# Mutations at the interface between a minibinder and an Hcp1 family effector

The surface covered by the binder comprised a target helix rich in small side chains, the loops beside it, and a partly hydrophobic stretch of β-strands. The target was an Hcp1 family type VI secretion system effector from an unclassified Rhizobacter, and its partner was a 67-residue minibinder.

Target sequence: MPPSIPSPVAAPGEGAVDVFLAIQSKRSGKIRGEATSVDHKDEIQITSWDWGVTASSALGSTQATARRSYRNLAISKRVDSSTTALLSVLASNDEIKEAKLCMRKAGEGQRDFFKITLYNARVTSVDMACDSTGMLTERATLSFNRVQVEYEIQQASGQRGSGFNFNDEILPV

Starting binder: GKKKKLLKEIEARLTKEERRDFRRFIRFLRKFRKGDQDAYNREFNRLIQKYGAGQVFRVLLEYLRAQ

A model of the two together, with the target as the first chain:
């Protein structure tokens, strides 16, 4: 039986994480979810996500430069108060000025250690399901024109460690 | 075209009441504006109570694909 792929369970000694998504759409403004965390109040609680970029060229191709192919950001979440807003953004092709996905160690007062920010984004799909436990789940994909990725190494003291920043824009063809 | 054929197939499987309810909800979603989120959540919840979550999810997504 092929299982649905469960989210990884944190190993002993590793903390669980919280994932939040904040969306500012052009027509609808801030989309409200159900997060209650003080620093992420009314944001969308995300259960898992995936994203990626690939380069499609090699030396000796007919094109001299590498082309980067960015996947849409895919998110999974429970059906919640943001669901109808996401469906509306899809149905009206509303522009998302900014969608920011933040990861932090679970718990109030923890700092975000990883961020993906999408600019000029659109909801490209929404799928919904009821799983075998009766939980209502949702998966959505977002396209974008520009992306920024930020990461901070978490130190045991809680102090900010070294950071990495990636920023790229997908040029129109 | 193909979208009109899909819509006919979807609606052939629905009652008249279901077609009315979901067409109305799709129109609301297309006109969504700031401040409307609570009203749409109330209507979404009403549809779930009336038809069950599984039916609502299936029909709604089929309508959106056919639009």
């Amino acid at each position: 039986m092929p299982p649905s792929i469960p989210s990884p369970v944190a190993a002993p000694g590793e903390g669980a994480v919280d994932v939040f998504l904040a969306i500012q759409s052009k027509r609808s403004g801030k989309i409200r979810g159900e997060a209650t965390s003080v620093d992420h109040k009314d944001e969308i609680q995300i259960t898992s996500w995936d994203w990626g970029v690939t380069a499609s060229s090699a030396l000796g191709s007919t094109q001299a430069t590498a082309r980067r192919s960015y996947r849409n950001l895919a998110i999974s979440k429970r059906v919640d108060s943001s669901t109808t807003a996401l469906l509306s953004v899809l149905a009206s092709n509303d522009e998302i000025k900014e969608a920011k996905l933040c990861m932090r160690k679970a718990g109030e007062g923890q700092r975000d250690f990883f961020k993906i920010t999408l600019y000029n984004a659109r909801v490209t799909s929404v799928d919904m399901a009821c799983d075998s436990t009766g939980m209502l789940t949702e998966r959505a994909t977002l396209s974008f024109n520009r992306v920024q990725v930020e990461y901070e190494i978490q130190q045991a003291s809680g102090q900010r460690g070294s950071g990495f920043n990636f920023n790229d824009e997908i040029l129109p063809v | 075209g193909k979208k009109k054929k899909l819509l006919k197939e979807i609606e052939a499987r629905l009652t008249k009441e279901e077609r009315r309810d979901f067409r109305r909800f799709i129109r609301f979603l297309r006109k969504f504006r700031k401040g409307d989120q609570d009203a749409y959540n109330r209507e979404f919840n009403r549809l779930i109570q009336k038809y069950g979550a599984g039916q609502v999810f299936r029909v709604l997504l089929e309508y959106l694909r056919a639009q």

All structures and effects on binding described here were computed, and none was measured in a laboratory. Each design was made from, and compared with, the best one so far, termed the working design. Residues belong to the binder unless assigned to the target.

## Threonine in place of Leu60

Leu60, in helix 4, only grazed target Leu87. Threonine there was a probable improvement in predicted binding and was retained. It made equally little contact, but Tyr40 now rested against target Thr84, suggesting that the smaller residue helped its neighbours settle.

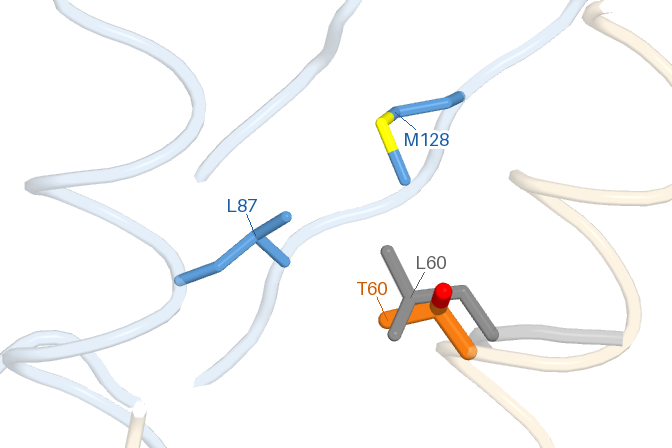
Threonine (orange) in place of Leu60 (gray), with target Leu87 and Met128 (blue). Each close-up shows one of several predicted models, with close polar atoms joined by dashes; the text counts only contacts that most of the models share.

## Tyrosine in place of Gln37

Gln37, in helix 3, hydrogen-bonded to the backbone of target Arg32 and Ser81 and lay against target Arg32 and Ala85. With tyrosine, the binder was predicted to grip far worse. No reliable pose emerged; a rigid ring presumably could not bridge both backbone sites.

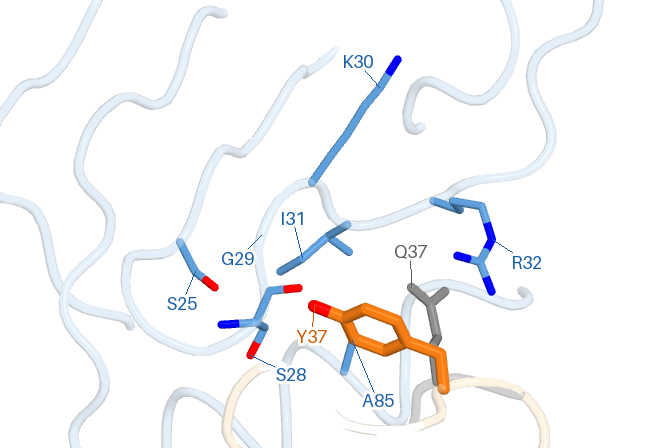
Tyrosine in place of Gln37, overlaid on the earlier pose near target Arg32 and Ala85.

## Glutamine in place of Leu61

Leu61, in helix 4, leaned on target Met128. Predicted affinity rose with glutamine, which was carried forward. It contacted target Asp127 and Met128 and hydrogen-bonded to the latter's backbone, probably satisfying a polar strand group that leucine could not.

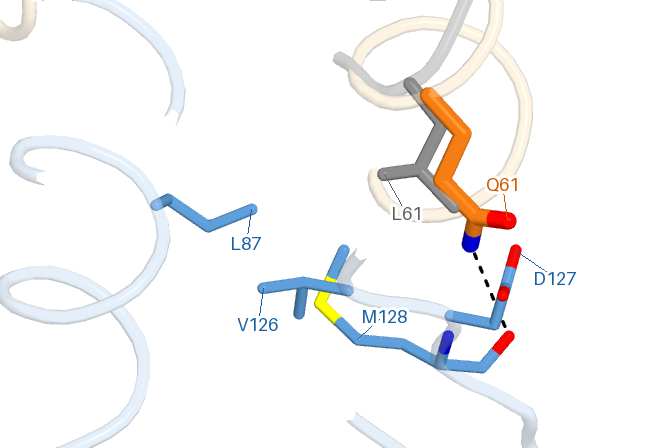
Glutamine in place of Leu61, beside target Asp127 and Met128.

## Arginine in place of Asn41

Asn41, in helix 3, hydrogen-bonded to target Thr84 and the backbone of target Ser81. Arginine was highly unfavorable for modelled binding. The binder could not be placed with confidence, perhaps because this close polar site had no room for a long side chain.

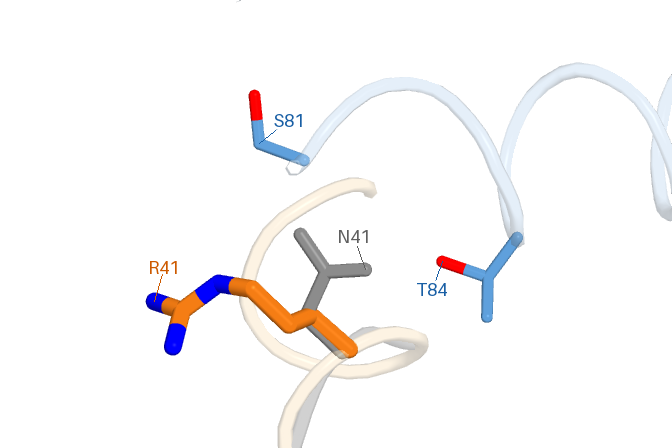
Arginine in place of Asn41, with target Ser81 and Thr84.

## Phenylalanine in place of Leu29

Leu29, in helix 2, sat against target Leu87 and Ser88, its backbone hydrogen-bonded to the serine. Phenylalanine brought a large predicted impairment. It kept those contacts and reached target Ala91, but Arg30 and Leu64 both lost that alanine, as though crowded out by the ring.

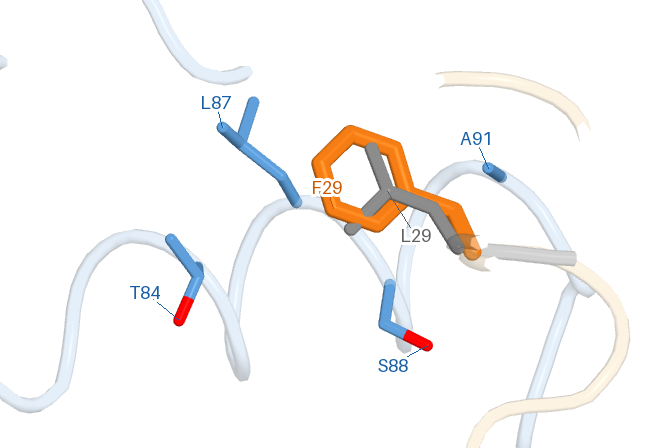
Phenylalanine in place of Leu29, with target Leu87, Ser88 and Ala91.

## Asparagine in place of Gln37 and tryptophan in place of Phe44

Gln37 bridged two target backbone sites, while Phe44, also in helix 3, covered target Thr83 and Thr84. With both mutations, the modelled grip was far weaker, and the pose was uncertain. The shorter amide, the larger ring or both could have been responsible.

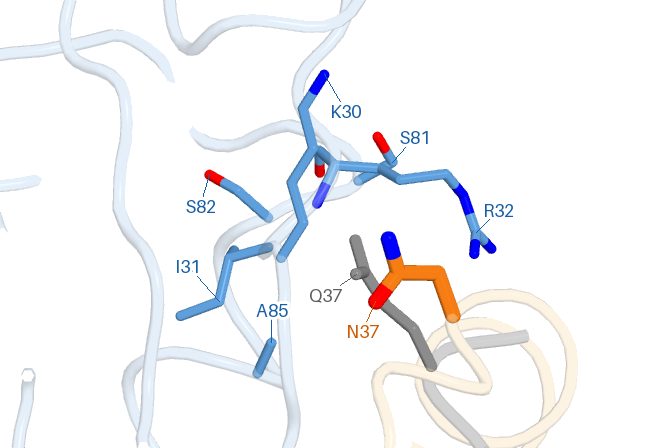
Asparagine in place of Gln37, overlaid on the earlier pose near target Arg32 and Ser81.

## Proline in place of Arg30

Arg30, in helix 2, touched target Ala91. Predicted affinity fell sharply with proline. No dependable complex was obtained, plausibly because proline, lacking a backbone amide hydrogen, disturbed the helix that also carried Leu29.

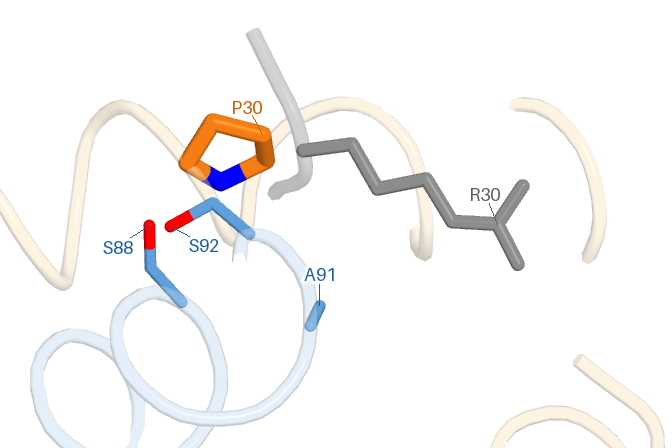
Proline in place of Arg30, overlaid on the earlier pose near target Ser88, Ala91 and Ser92.

## Glutamine in place of Asp38

Asp38, in helix 3, formed a salt bridge with target Arg32. Glutamine was strongly unfavorable for predicted binding. It found no lasting partner, and the loss of negative charge near the arginine was the likely cost.

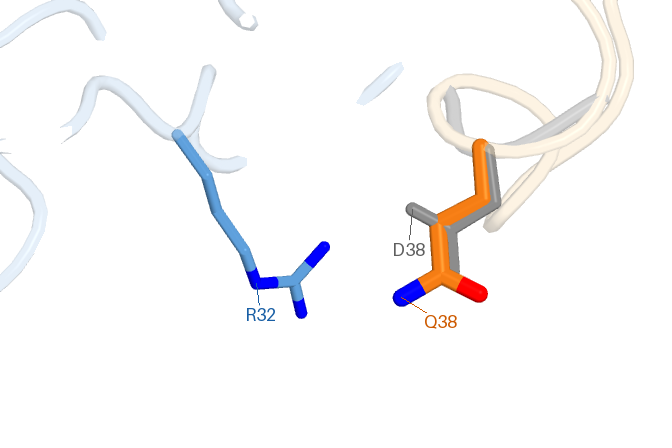
Glutamine in place of Asp38, with target Arg32.

## Phenylalanine in place of Tyr40 and isoleucine in place of Leu64

Tyr40, in helix 3, lay over target Thr84 and Ser88, hydrogen-bonding to the latter; Leu64, in helix 4, met target Ala91. The pair was a probable wash in the predictions and was not adopted. Phe40 kept the packing without the bond, and Ile64 shifted to target Leu90. The hydroxyl appeared dispensable, unless the two effects cancelled.

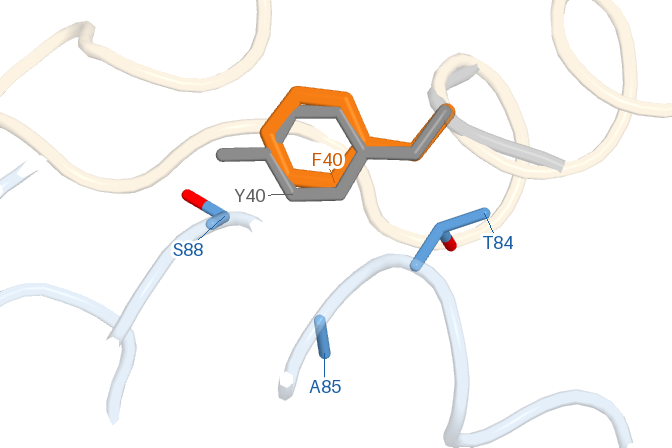
Phenylalanine in place of Tyr40, with target Thr84 and Ser88.

## Arginine in place of Lys34 and valine in place of Gln61

Lys34, in a loop, shared a backbone hydrogen bond with target Arg27 and touched target Ser28; Gln61 bonded to the backbone of target Met128. With both replaced, the binder was expected to hold less well. Arg34 merely brushed target Lys26 and Arg27, as Val61 did target Val126, so either site could explain the decline.

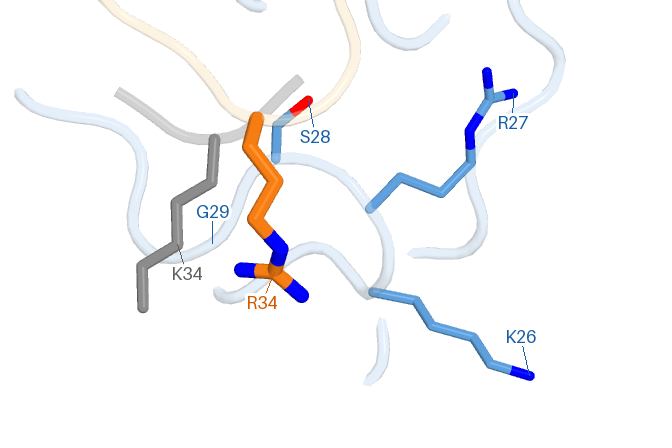
Arginine in place of Lys34, with target Lys26, Arg27 and Ser28.

## Methionine in place of Tyr40

Tyr40 still covered target Thr84 and hydrogen-bonded to target Ser88. Computed affinity increased with methionine, which entered the working design. It packed against both residues without that bond, while the hydrogen bond of Gln61 moved from target Met128 to target Asp127. A flexible nonpolar chain may have fitted the helix better than a ring.

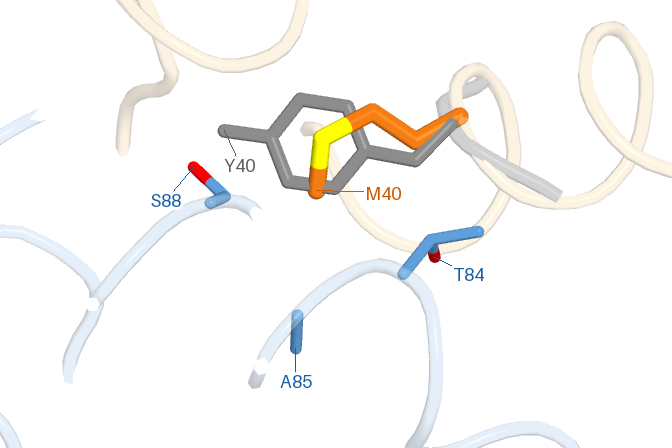
Methionine in place of Tyr40, with target Thr84, Ala85 and Ser88.

## Proline in place of Phe32

Phe32, in the loop after helix 2, contacted target Ser28 and Ser88. Proline was roughly neutral for predicted binding and was not kept. It lay against target Arg27 and Ser92 instead, suggesting that the aromatic contacts were replaceable.

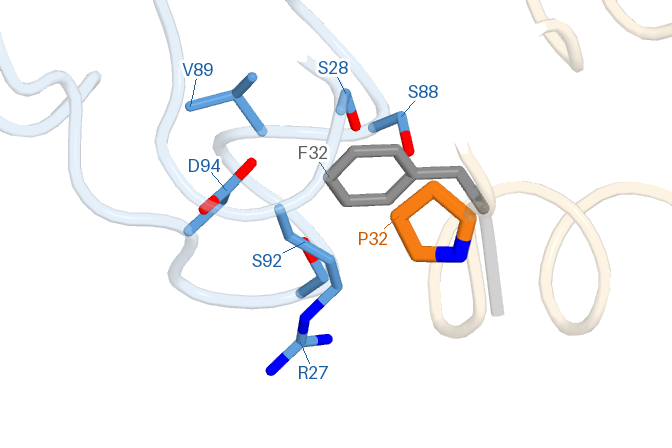
Proline in place of Phe32, with target Arg27, Ser28, Ser88 and Ser92.

## Glycine in place of Phe32 and arginine in place of Gln55

Phe32 rested on target Ser28 and Ser88, whereas Gln55, in helix 4, had no consistent target contact. Together the mutations were a predicted improvement, and both were retained. Gly32 only skimmed target Arg27, Ser28 and Ser88, and Arg55 found no stable partner. These contacts did not explain the gain, and neither mutation could be credited alone.

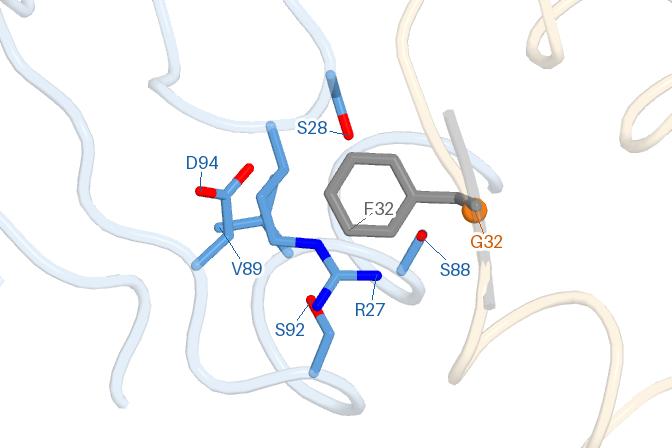
Glycine in place of Phe32, with target Arg27, Ser28 and Ser88.

## Tyrosine in place of Lys31 and leucine in place of Met40

Lys31, in helix 2, scarcely reached target Arg27, and Met40 spanned target Thr84 and Ser88. With this pair, the predicted grip weakened. Tyr31 remained peripheral, Leu40 lost the serine, and Lys34 lost its backbone bond to target Arg27. Leucine's shorter reach or a shifted loop may have contributed.

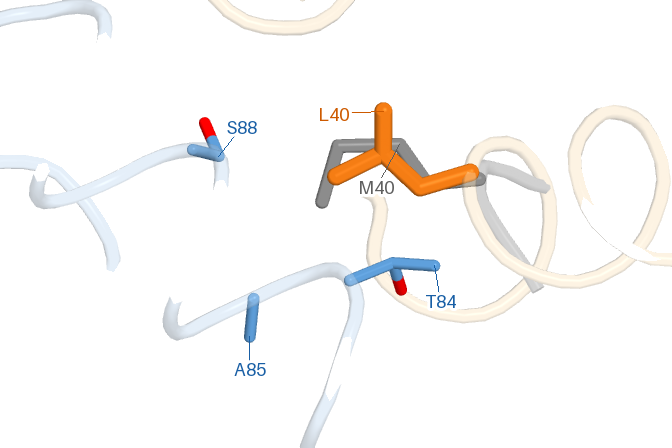
Leucine in place of Met40, with target Thr84 and Ser88.

## Glutamate in place of Asp38

Asp38 remained paired with target Arg32. Predicted affinity was essentially flat with glutamate, so aspartate stayed. Glutamate held no persistent contact, yet avoided the penalty seen with glutamine, implying that charge mattered more than a fixed salt bridge.

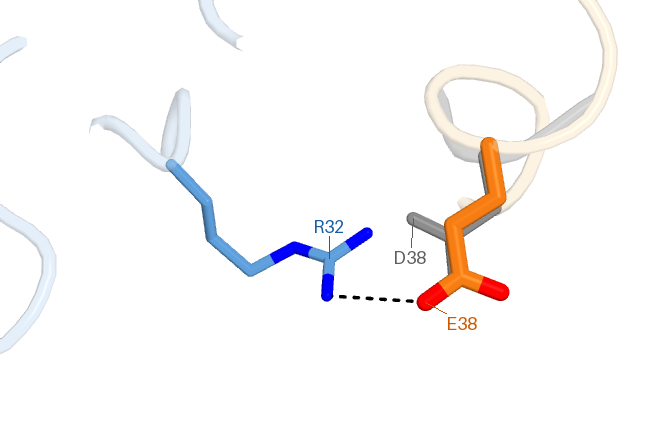
Glutamate in place of Asp38, with target Arg32.

## Proline in place of Leu29 and valine in place of Leu64

Leu29 by now covered target Thr84, Leu87 and Ser88, and Leu64 met target Ala91. The combination severely impaired modelled binding. Pro29 hardly reached target Ser88 and lost the backbone bond, Val64 moved to target Leu90, and Arg30, Lys34 and Phe44 lost contacts. Helix distortion by proline was a plausible cause, though it was not tested alone.

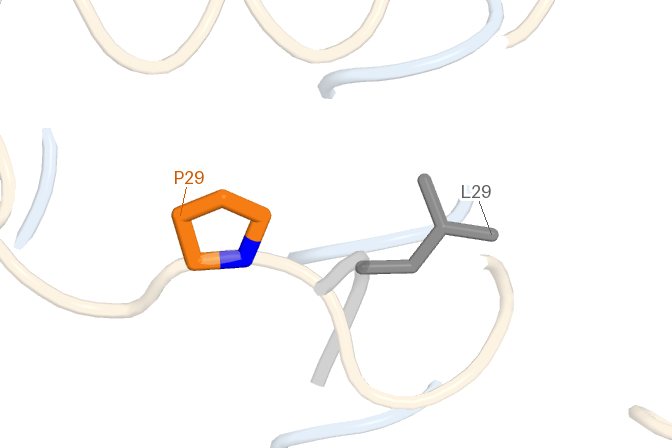
Proline in place of Leu29, with the old binder laid onto the new pose.

## Lysine in place of Phe44

Phe44 lay across target Thr83 and Thr84. With lysine, the binder was predicted to hold far less well. Only the contact with target Thr84 survived, and Phe57 lost target Ala129. A slender charged chain was probably a poor cover for the threonine methyl groups.

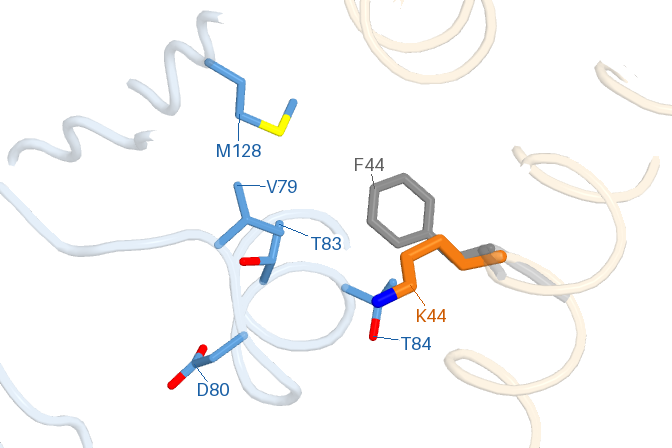
Lysine in place of Phe44, with target Thr83 and Thr84.

## Methionine in place of Phe25

Phe25, in helix 2, made marginal contact with target Thr84. Computed affinity went down with methionine. It had no steady partner, and Leu29, Phe44 and Phe57 each lost a contact, although Phe44 gained target Leu87. The ring may have braced these interface residues.

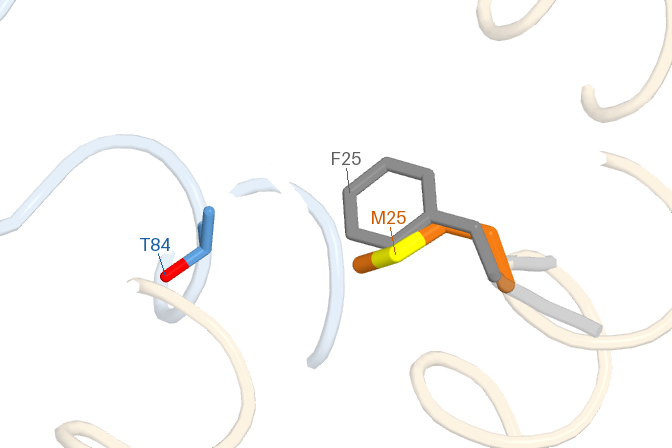
Methionine in place of Phe25, with target Thr84.

## Threonine in place of Gly32 and isoleucine in place of Ala53

Gly32 skimmed target Arg27, Ser28 and Ser88, while Ala53, in helix 4, abutted target Leu136. The pair was highly unfavorable for predicted binding. Both positions kept their partners, but Leu29 lost target Thr84, and Phe57 lost target Ala129 and Leu136. Added branching at either site may have pushed the binder out of alignment.

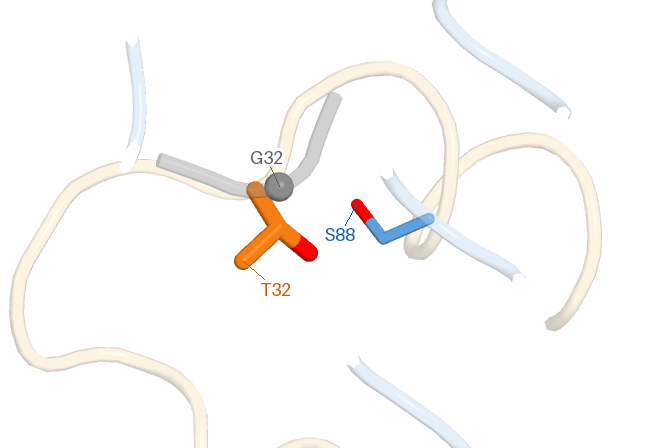
Threonine in place of Gly32, with target Ser88.

## The final design and the preferences of the target

The best design carried Gly32, Met40, Arg55, Thr60 and Gln61, and was predicted to bind far better than the starting binder, through a confidently modelled interface.

Final binder: GKKKKLLKEIEARLTKEERRDFRRFIRFLRKGRKGDQDAMNREFNRLIQKYGAGRVFRVTQEYLRAQ

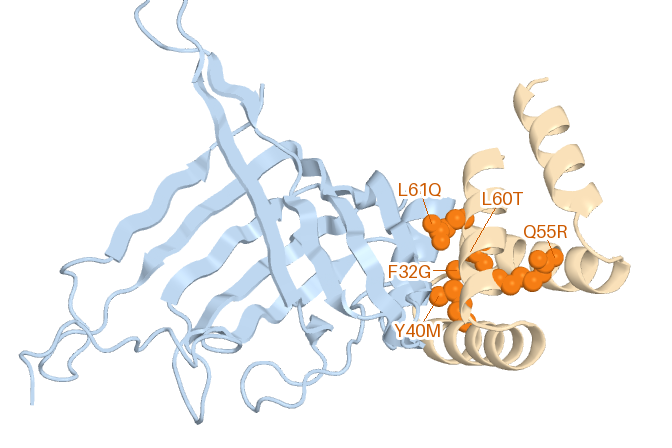
The final complex, with the target pale blue, the binder pale orange and the mutated side chains as orange spheres.

Along the target helix, the predictions favored closely fitted nonpolar side chains: leucine at binder position 29, methionine at 40 and phenylalanine at 44, apparently supported by Phe25. Arg30 and Leu64 met target Ala91, while Ala53 and Phe57 covered the hydrophobic strand surface. The preferred polar residues were Gln37 and Asn41, whose amides reached the target backbone, an acid at 38 near target Arg32, and glutamine at 61 beside target Met128. Threonine was preferred to leucine at 60, and position 32 needed no aromatic ring.

The predictions disfavored the bulkier residues tried at 29, 37 and 41, a neutral amide at 38, lysine at 44, proline within helix 2, and branched residues introduced together at 32 and 53.